A phenylalanine in a loop is the only aromatic residue in a largely charged site on the target, a DUF115 domain-containing protein from Archaea. The binder is an antibody Fv.

Target: MIFNKTKFGKIWIDQNKYKHDIYLYPDGTIEKRDKSHSPRIGGHRSLSEWEINKILEQNPEIVIIGMGQSGVLPFTEKVEEILDKLDNRDDIEVIKGNTPDILDKTNNALTSGKKVAGIFHTTC

Starting binder: VH: QVQLVQSGAEVKKPGSSVKVSCKASGYTFYDLYLSWVRQAPGQGLEYLGIIEVFSGTTNYNEKFKGRVTITADKSTSTAYMELSSLRSEDTAVYYCARANQVGSQNYYAIRVWGQGTMVTVSS VL: DVVMTQSPLSLPVTLGQPASISCRSSQSLVTSLGSNLLYWFQQRPGQSPRRLIYKVSNRNSGVPDRFSGSGSGTDFTLKISRVEAEDVGVYYCMQAIQSPTTFGQGTKLEIK

Modelled complex:
Amino acid sequence: MIFNKTKFGKIWIDQNKYKHDIYLYPDGTIEKRDKSHSPRIGGHRSLSEWEINKILEQNPEIVIIGMGQSGVLPFTEKVEEILDKLDNRDDIEVIKGNTPDILDKTNNALTSGKKVAGIFHTTC
Amino acid sequence: QVQLVQSGAEVKKPGSSVKVSCKASGYTFYDLYLSWVRQAPGQGLEYLGIIEVFSGTTNYNEKFKGRVTITADKSTSTAYMELSSLRSEDTAVYYCARANQVGSQNYYAIRVWGQGTMVTVSS
Amino acid sequence: DVVMTQSPLSLPVTLGQPASISCRSSQSLVTSLGSNLLYWFQQRPGQSPRRLIYKVSNRNSGVPDRFSGSGSGTDFTLKISRVEAEDVGVYYCMQAIQSPTTFGQGTKLEIK
Repeated sequence: MIFNKTKFGKIWIDQNKYKHDIYLYPDGTIEKRDKSHSPRIGGHRSLSEWEINKILEQNPEIVIIGMGQSGVLPFTEKVEEILDKLDNRDDIEVIKGNTPDILDKTNNALTSGKKVAGIFHTTC
Repeated sequence: QVQLVQSGAEVKKPGSSVKVSCKASGYTFYDLYLSWVRQAPGQGLEYLGIIEVFSGTTNYNEKFKGRVTITADKSTSTAYMELSSLRSEDTAVYYCARANQVGSQNYYAIRVWGQGTMVTVSS
Repeated sequence: DVVMTQSPLSLPVTLGQPASISCRSSQSLVTSLGSNLLYWFQQRPGQSPRRLIYKVSNRNSGVPDRFSGSGSGTDFTLKISRVEAEDVGVYYCMQAIQSPTTFGQGTKLEIK
């Protein structure tokens, strides 16, 4: 599996073009992001606690958060705390960054033999 | 967990330069932020700067800008701190320390420290 | 730069008694999301610093529950409920809200 490129509202993975935000699961499944549990912050749908719990279901060792093209994906105070607690565990690594900048790190993680999950915001 | 191993102690003359290495082992395929902090004998902690190893992006404490250079070799997950124009007051233990990005924002907080490298500047 | 001021700088304590260390910042350490970016480190004699507490009150793995942190904004406290011999060392607070990262002066904890 190779994350090839991203543009506003789009991400290319292997031979597939996705015109929306996506989840990546450790089993290699790609799923359309569900924003219905995401409260708005400054007019933008935030990263929800529900979404964090969803991508943790398969017990990933690496969690990747693509923050959008300009890193605008907002977090609530509670989600900030959850991500910090994950990042302070010995058995999980959390990688965050602007979505265009995180593709190489995602590809490196996918070749590591570790279980990788992620949320990739493709707009702002 | 990332482990940090630094190069050995050095004795330098005033006006020379020193280059200290810091090798990270563990999870090296994701963001690796290595910062440098020094501690003069019997004194507190003083931040020098930080590098993101894979991009080479740096940020320096303005106090040391022009004398400190932080570089990295991403293929070996190693950072280097070079301090030039050494003076006796640069005598200190130099630590590398891994920082983690805090939440969704561009804040970086130290978590893990190397063993330290004693640098002695004497004539 | 954010100035971090610790009190006291020297803290002699009887074994088994509580200890308290104050840290005050020259600016608020609160992010726009309400997180306080304040960290505590312990440096035992002859050793590198080790992180005890992140974001005010969260203990690192392996840190005994006799260590606790509290505070917000500009005023923070590290407490040790019952001091043990292994707690001897220097304690530093650190802020991560603004570059450059800055530390308190350190508090030297000693057994009487």

Every structure and binding outcome here is a computer prediction, not a measurement. Numbering runs sequentially along each chain.

## Round 1

Problem: After heavy-chain F29L, does the binder bind more or less avidly?

Solution: Apparently neither; predicted binding is about the same, so the starting design remains the current lead. Neither phenylalanine nor leucine at this CDR-H1 position keeps in contact with the target.

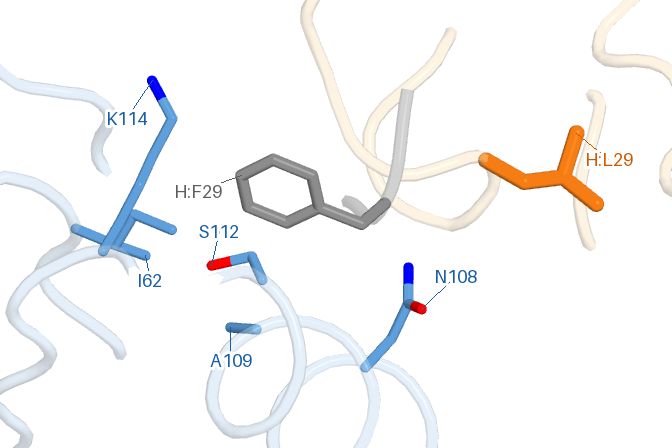
Heavy-chain F29L, with the old side chain gray, the new one orange, and target Ile62, Asn108 and Ala109 among the blue residues. Dashes in these pictures mark polar contacts in a single prediction; the text goes by what most predictions agree on, which may be fewer bonds.

## Round 2

Problem: Explain what light-chain Y54R does to binding.

Solution: It greatly impairs predicted binding. The framework tyrosine rests against target Asn88, whereas the arginine variant cannot be placed reliably. A flexible, charged side chain may be a poor substitute for the flat ring.

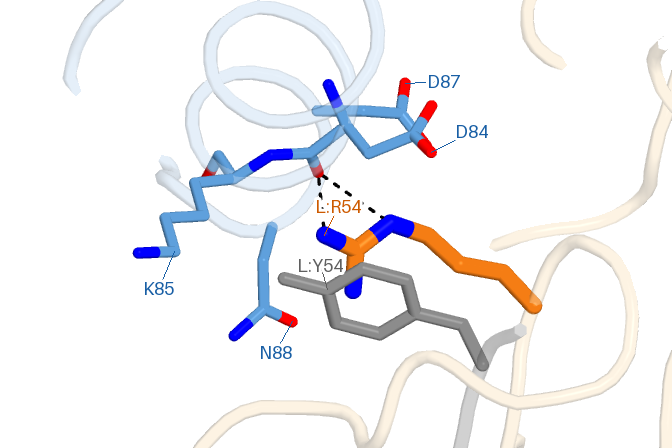
Light-chain Y54R beside target Asp84, Lys85, Asp87 and Asn88.

## Round 3

Problem: Would you expect heavy-chain R98H to destabilise the complex?

Solution: Yes, severe destabilisation is predicted. Arg98 in CDR-H3 forms a salt bridge with target Glu93. Histidine, shorter and mostly neutral, probably cannot replace it, though the variant's structure is too uncertain to establish the cause.

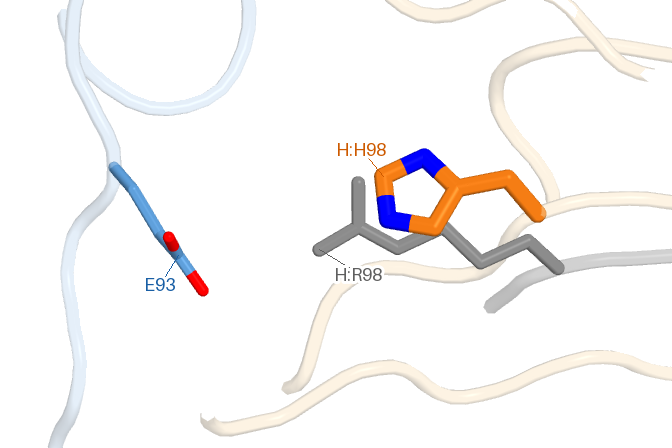
Heavy-chain R98H beside target Glu93.

## Round 4

Problem: May I ask whether heavy-chain S55Y reduces the binder's hold on the target?

Solution: No, the predicted hold becomes firmer, and this variant becomes the current lead. Serine at this CDR-H2 position has no lasting contact. Tyrosine hydrogen-bonds to the backbone of target Asp101 and lies against Lys105, so its reach probably helps. Meanwhile, target Glu93 trades its contacts with heavy-chain Tyr27 and Arg98 for backbone hydrogen bonds from heavy-chain Tyr30 and Asp31.

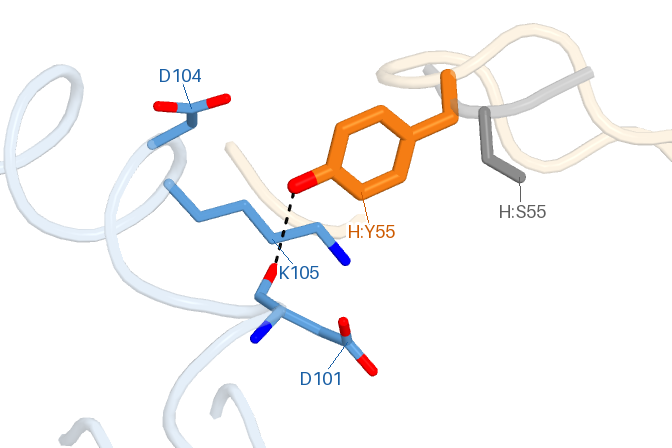
Heavy-chain S55Y beside target Asp101, Asp104 and Lys105.

## Round 5

Problem: Weaker or stronger: the binder with heavy-chain Y30D?

Solution: Stronger, as modelled, and the mutation is kept. Tyr30 in CDR-H1 nestles against target Ile62, Ile95, Asn108, Ala109 and Ser112, while aspartate only grazes Asn108. The backbone bonds from heavy-chain positions 30 and 31 to target Glu93 also disappear. These contacts do not explain the gain.

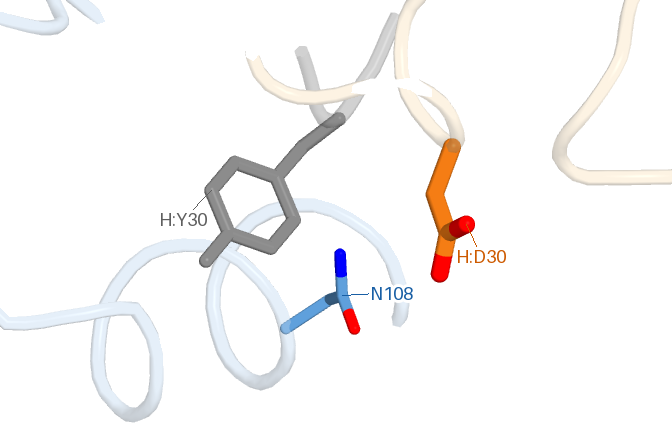
Heavy-chain Y30D beside target Asn108, with the old binder laid onto the new pose.

## Round 6

Problem: With heavy-chain Y27K, is binding more or less avid?

Solution: Neither, by prediction, so the current lead stands. Tyr27 in CDR-H1 leans on target Glu93; lysine instead hydrogen-bonds to the target backbone at Asp87, Arg89 and Ile92. The binder shifts, giving heavy-chain Gln1 new bonds but costing heavy-chain Tyr55 its packing against target Lys105, among other losses. The changes plausibly cancel.

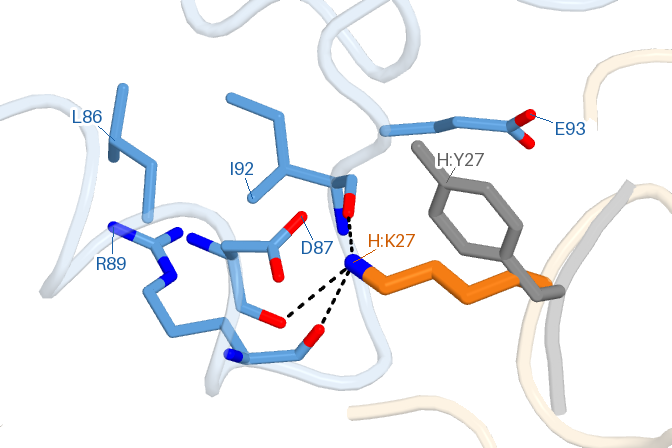
Heavy-chain Y27K beside target Asp87, Arg89, Ile92 and Glu93, with the old binder laid onto the new pose.

## Round 7

Problem: Explain how heavy-chain Y33W affects binding.

Solution: It leaves predicted binding about the same and is not kept. Tyr33 in CDR-H1 only brushes target Lys105, and tryptophan finds no steady partner, so little seems to be at stake.

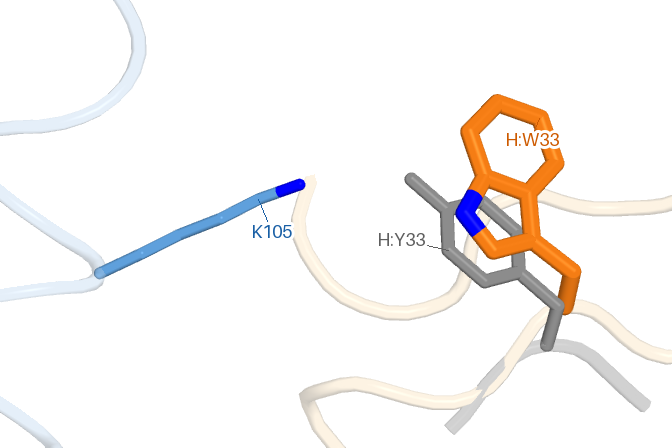
Heavy-chain Y33W beside target Lys105.

## Round 8

Problem: Would you expect heavy-chain G103D to destabilise the complex?

Solution: Yes, the modelled complex is much less stable. The backbone of Gly103 in CDR-H3 hydrogen-bonds to target Lys96, while the aspartate variant has no dependable placement. Adding a side chain may crowd or reshape the loop.

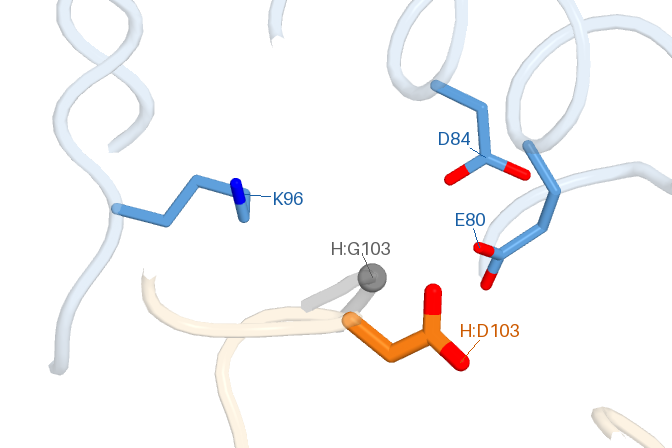
Heavy-chain G103D beside target Glu80, Asp84 and Lys96, with the variant laid onto the earlier pose.

## Round 9

Problem: If you don't mind my asking, does heavy-chain R111M loosen the binder's hold?

Solution: Yes, the predicted hold is reduced. Arg111 in CDR-H3 hydrogen-bonds to the target backbone at Asp87, Asn88 and Arg89 and forms a salt bridge with Asp90. Methionine merely skims target Asp87 and Asn88, and the binder shifts. New contacts elsewhere apparently cannot make up for the lost charge and hydrogen-bond donors.

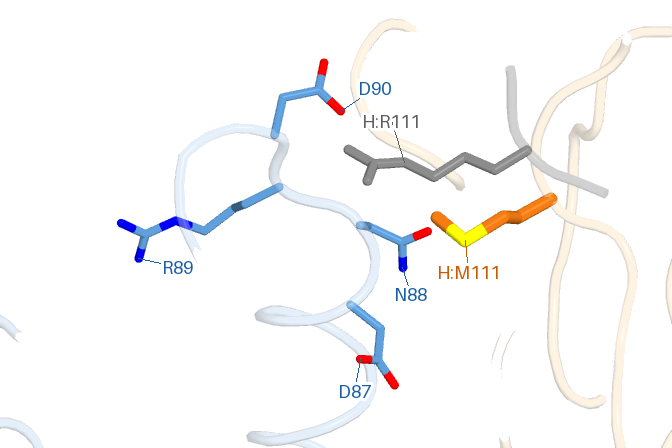
Heavy-chain R111M beside target Asp87, Asn88, Arg89 and Asp90.

## Round 10

Problem: Weaker or stronger: the binder with heavy-chain Q101P?

Solution: Weaker, in the prediction. Gln101 in CDR-H3 lies against target Lys96, which proline hardly reaches. Heavy-chain Ser104 also loses its contacts with target Phe75 and Glu80, suggesting that the rigid ring disturbs the loop.

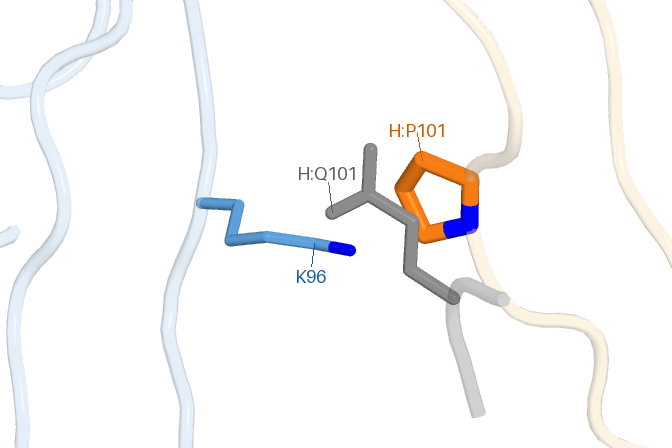
Heavy-chain Q101P beside target Lys96.

## Round 11

Problem: After light-chain Y54N, does the binder bind more or less avidly?

Solution: Less avidly, the prediction suggests. This framework position exchanges packing against target Asn88 for a hydrogen bond to the backbone of Asp84. Target Asp87 gains a salt bridge with light-chain Arg51 but loses its bond with heavy-chain Asn100. Since arginine also fares poorly here, the ring probably matters.

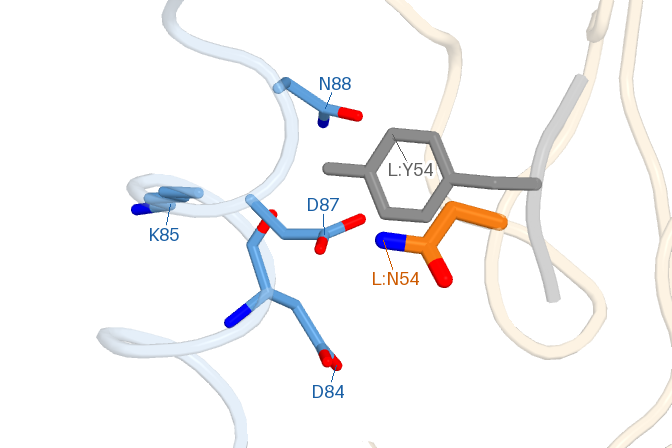
Light-chain Y54N beside target Asp84, Lys85, Asp87 and Asn88.

## Round 12

Problem: Explain what heavy-chain F54Y does to binding.

Solution: It sharply impairs computed binding. Phe54 in CDR-H2 sits against target Asp104, Lys105 and Asn108. The added hydroxyl may lack room or a partner, but the variant yields no trustworthy structure to check.

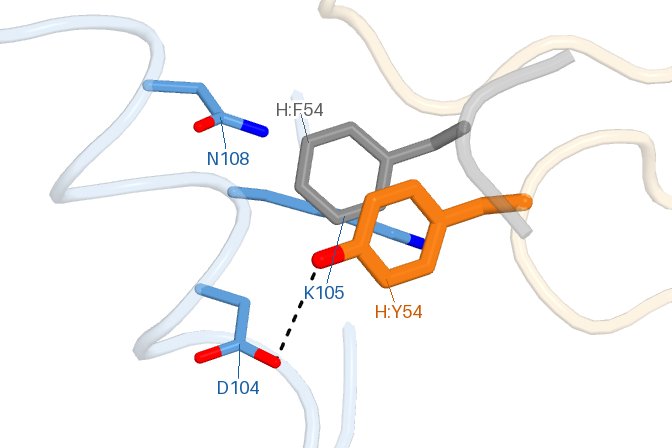
Heavy-chain F54Y beside target Asp104, Lys105 and Asn108.

## Round 13

Problem: Would you expect heavy-chain D31I to destabilise the complex?

Solution: No, a large stabilisation is predicted, and this variant becomes the current lead. Asp31 in CDR-H1 holds its negative charge against target Glu93, also negative, and nonpolar Ile95. Isoleucine fits among target Ile62, Ile95, Lys105 and Asn108, probably relieving repulsion while burying hydrophobic surface. Heavy-chain Thr28 and Asp30 gain hydrogen bonds to target Glu93 and Asn108 respectively, though light-chain Arg51 loses its bond to target Asn88.

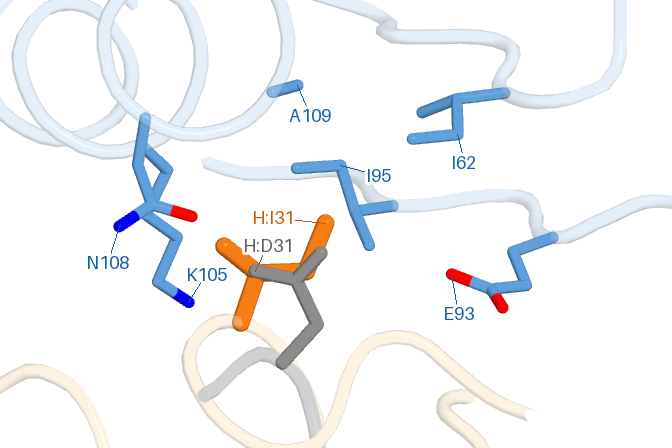
Heavy-chain D31I beside target Ile62, Glu93, Ile95, Lys105 and Asn108.

## Round 14

Problem: Might I ask whether heavy-chain D30K reduces the binder's hold?

Solution: Yes, the modelled hold weakens. Asp30 in CDR-H1 now hydrogen-bonds to target Asn108, which lysine scarcely meets. Heavy-chain Thr28 loses its bonds to target Glu93, and heavy-chain Ile31 parts from target Ile62. Despite new packing by heavy-chain Gln1 and Tyr27, the loop seems less well seated.

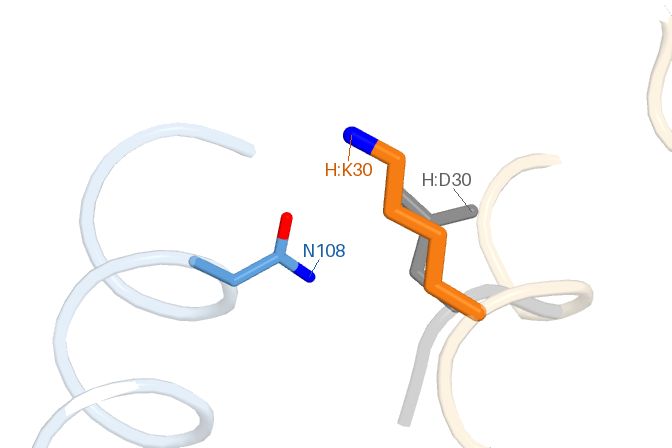
Heavy-chain D30K beside target Asn108.

## Round 15

Problem: Weaker or stronger: the binder with heavy-chain T28N?

Solution: Neither, as computed, so threonine stays. Asparagine at this CDR-H1 position keeps the backbone bond to target Glu93 but gives up the side-chain bonds to Glu93 and Lys114. New backbone bonds from heavy-chain Gly103 to target Asp84 and Lys96 may compensate.

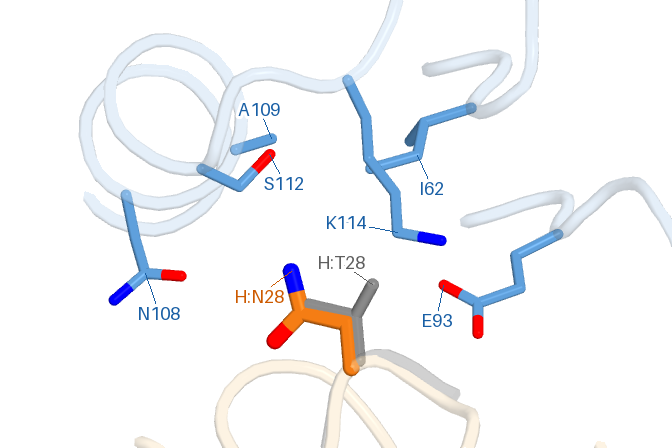
Heavy-chain T28N beside target Ile62, Glu93 and Lys114.

## Round 16

Problem: After heavy-chain G103Q, does the binder bind more or less avidly?

Solution: Far less avidly, by prediction. Both residues touch target Glu80 and Lys96 only lightly from CDR-H3, but heavy-chain Ile31 loses its packing against target Ile62, Lys105 and Asn108. As with aspartate, a side chain here may distort the loop, with effects across the interface.

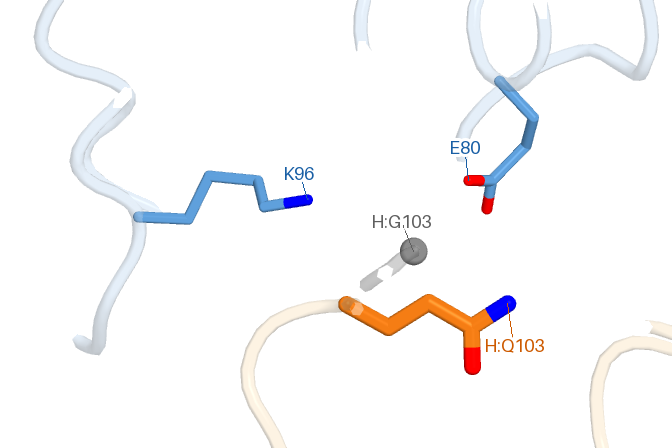
Heavy-chain G103Q beside target Glu80 and Lys96.

## What this target wants

The best design carries heavy-chain Y30D+D31I+S55Y and is predicted to bind far better than the start.

Final binder: VH: QVQLVQSGAEVKKPGSSVKVSCKASGYTFDILYLSWVRQAPGQGLEYLGIIEVFYGTTNYNEKFKGRVTITADKSTSTAYMELSSLRSEDTAVYYCARANQVGSQNYYAIRVWGQGTMVTVSS VL: DVVMTQSPLSLPVTLGQPASISCRSSQSLVTSLGSNLLYWFQQRPGQSPRRLIYKVSNRNSGVPDRFSGSGSGTDFTLKISRVEAEDVGVYYCMQAIQSPTTFGQGTKLEIK

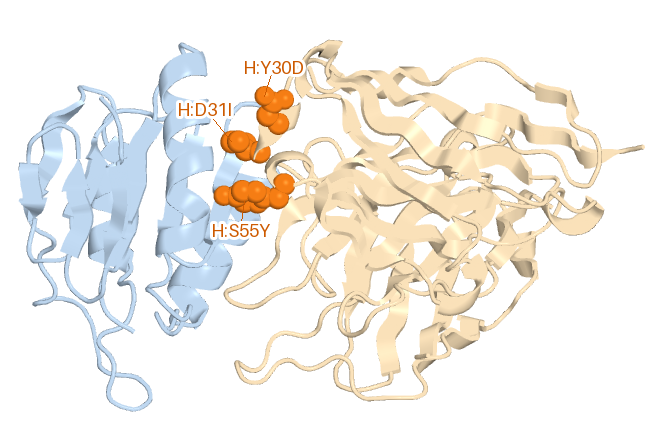
The final complex, with the target pale blue, the binder pale orange, and the side chains of heavy-chain Y30D+D31I+S55Y as orange spheres.

On the heavy chain, the predictions favor a hydrophobic side chain at position 31 against target Ile62 and Ile95, with aspartate preferred to tyrosine or lysine at position 30. They favor heavy-chain Phe54 and Tyr55 along the target helix around Lys105. In CDR-H3, they favor Gln101 against target Lys96, glycine at 103, and Arg111 facing the target's backbone and Asp90. Heavy-chain Arg98 is worth keeping, although its salt bridge does not persist. On the light chain, aromatic Tyr54 is favored against target Asn88, while Lys55, never varied, pairs with target Glu80 and Asp84.

The predictions disfavor an acid at heavy-chain 31, an added hydroxyl at heavy-chain 54, proline at heavy-chain 101, and a side chain at heavy-chain 103, as well as giving up either CDR-H3 arginine or the ring of light-chain Tyr54.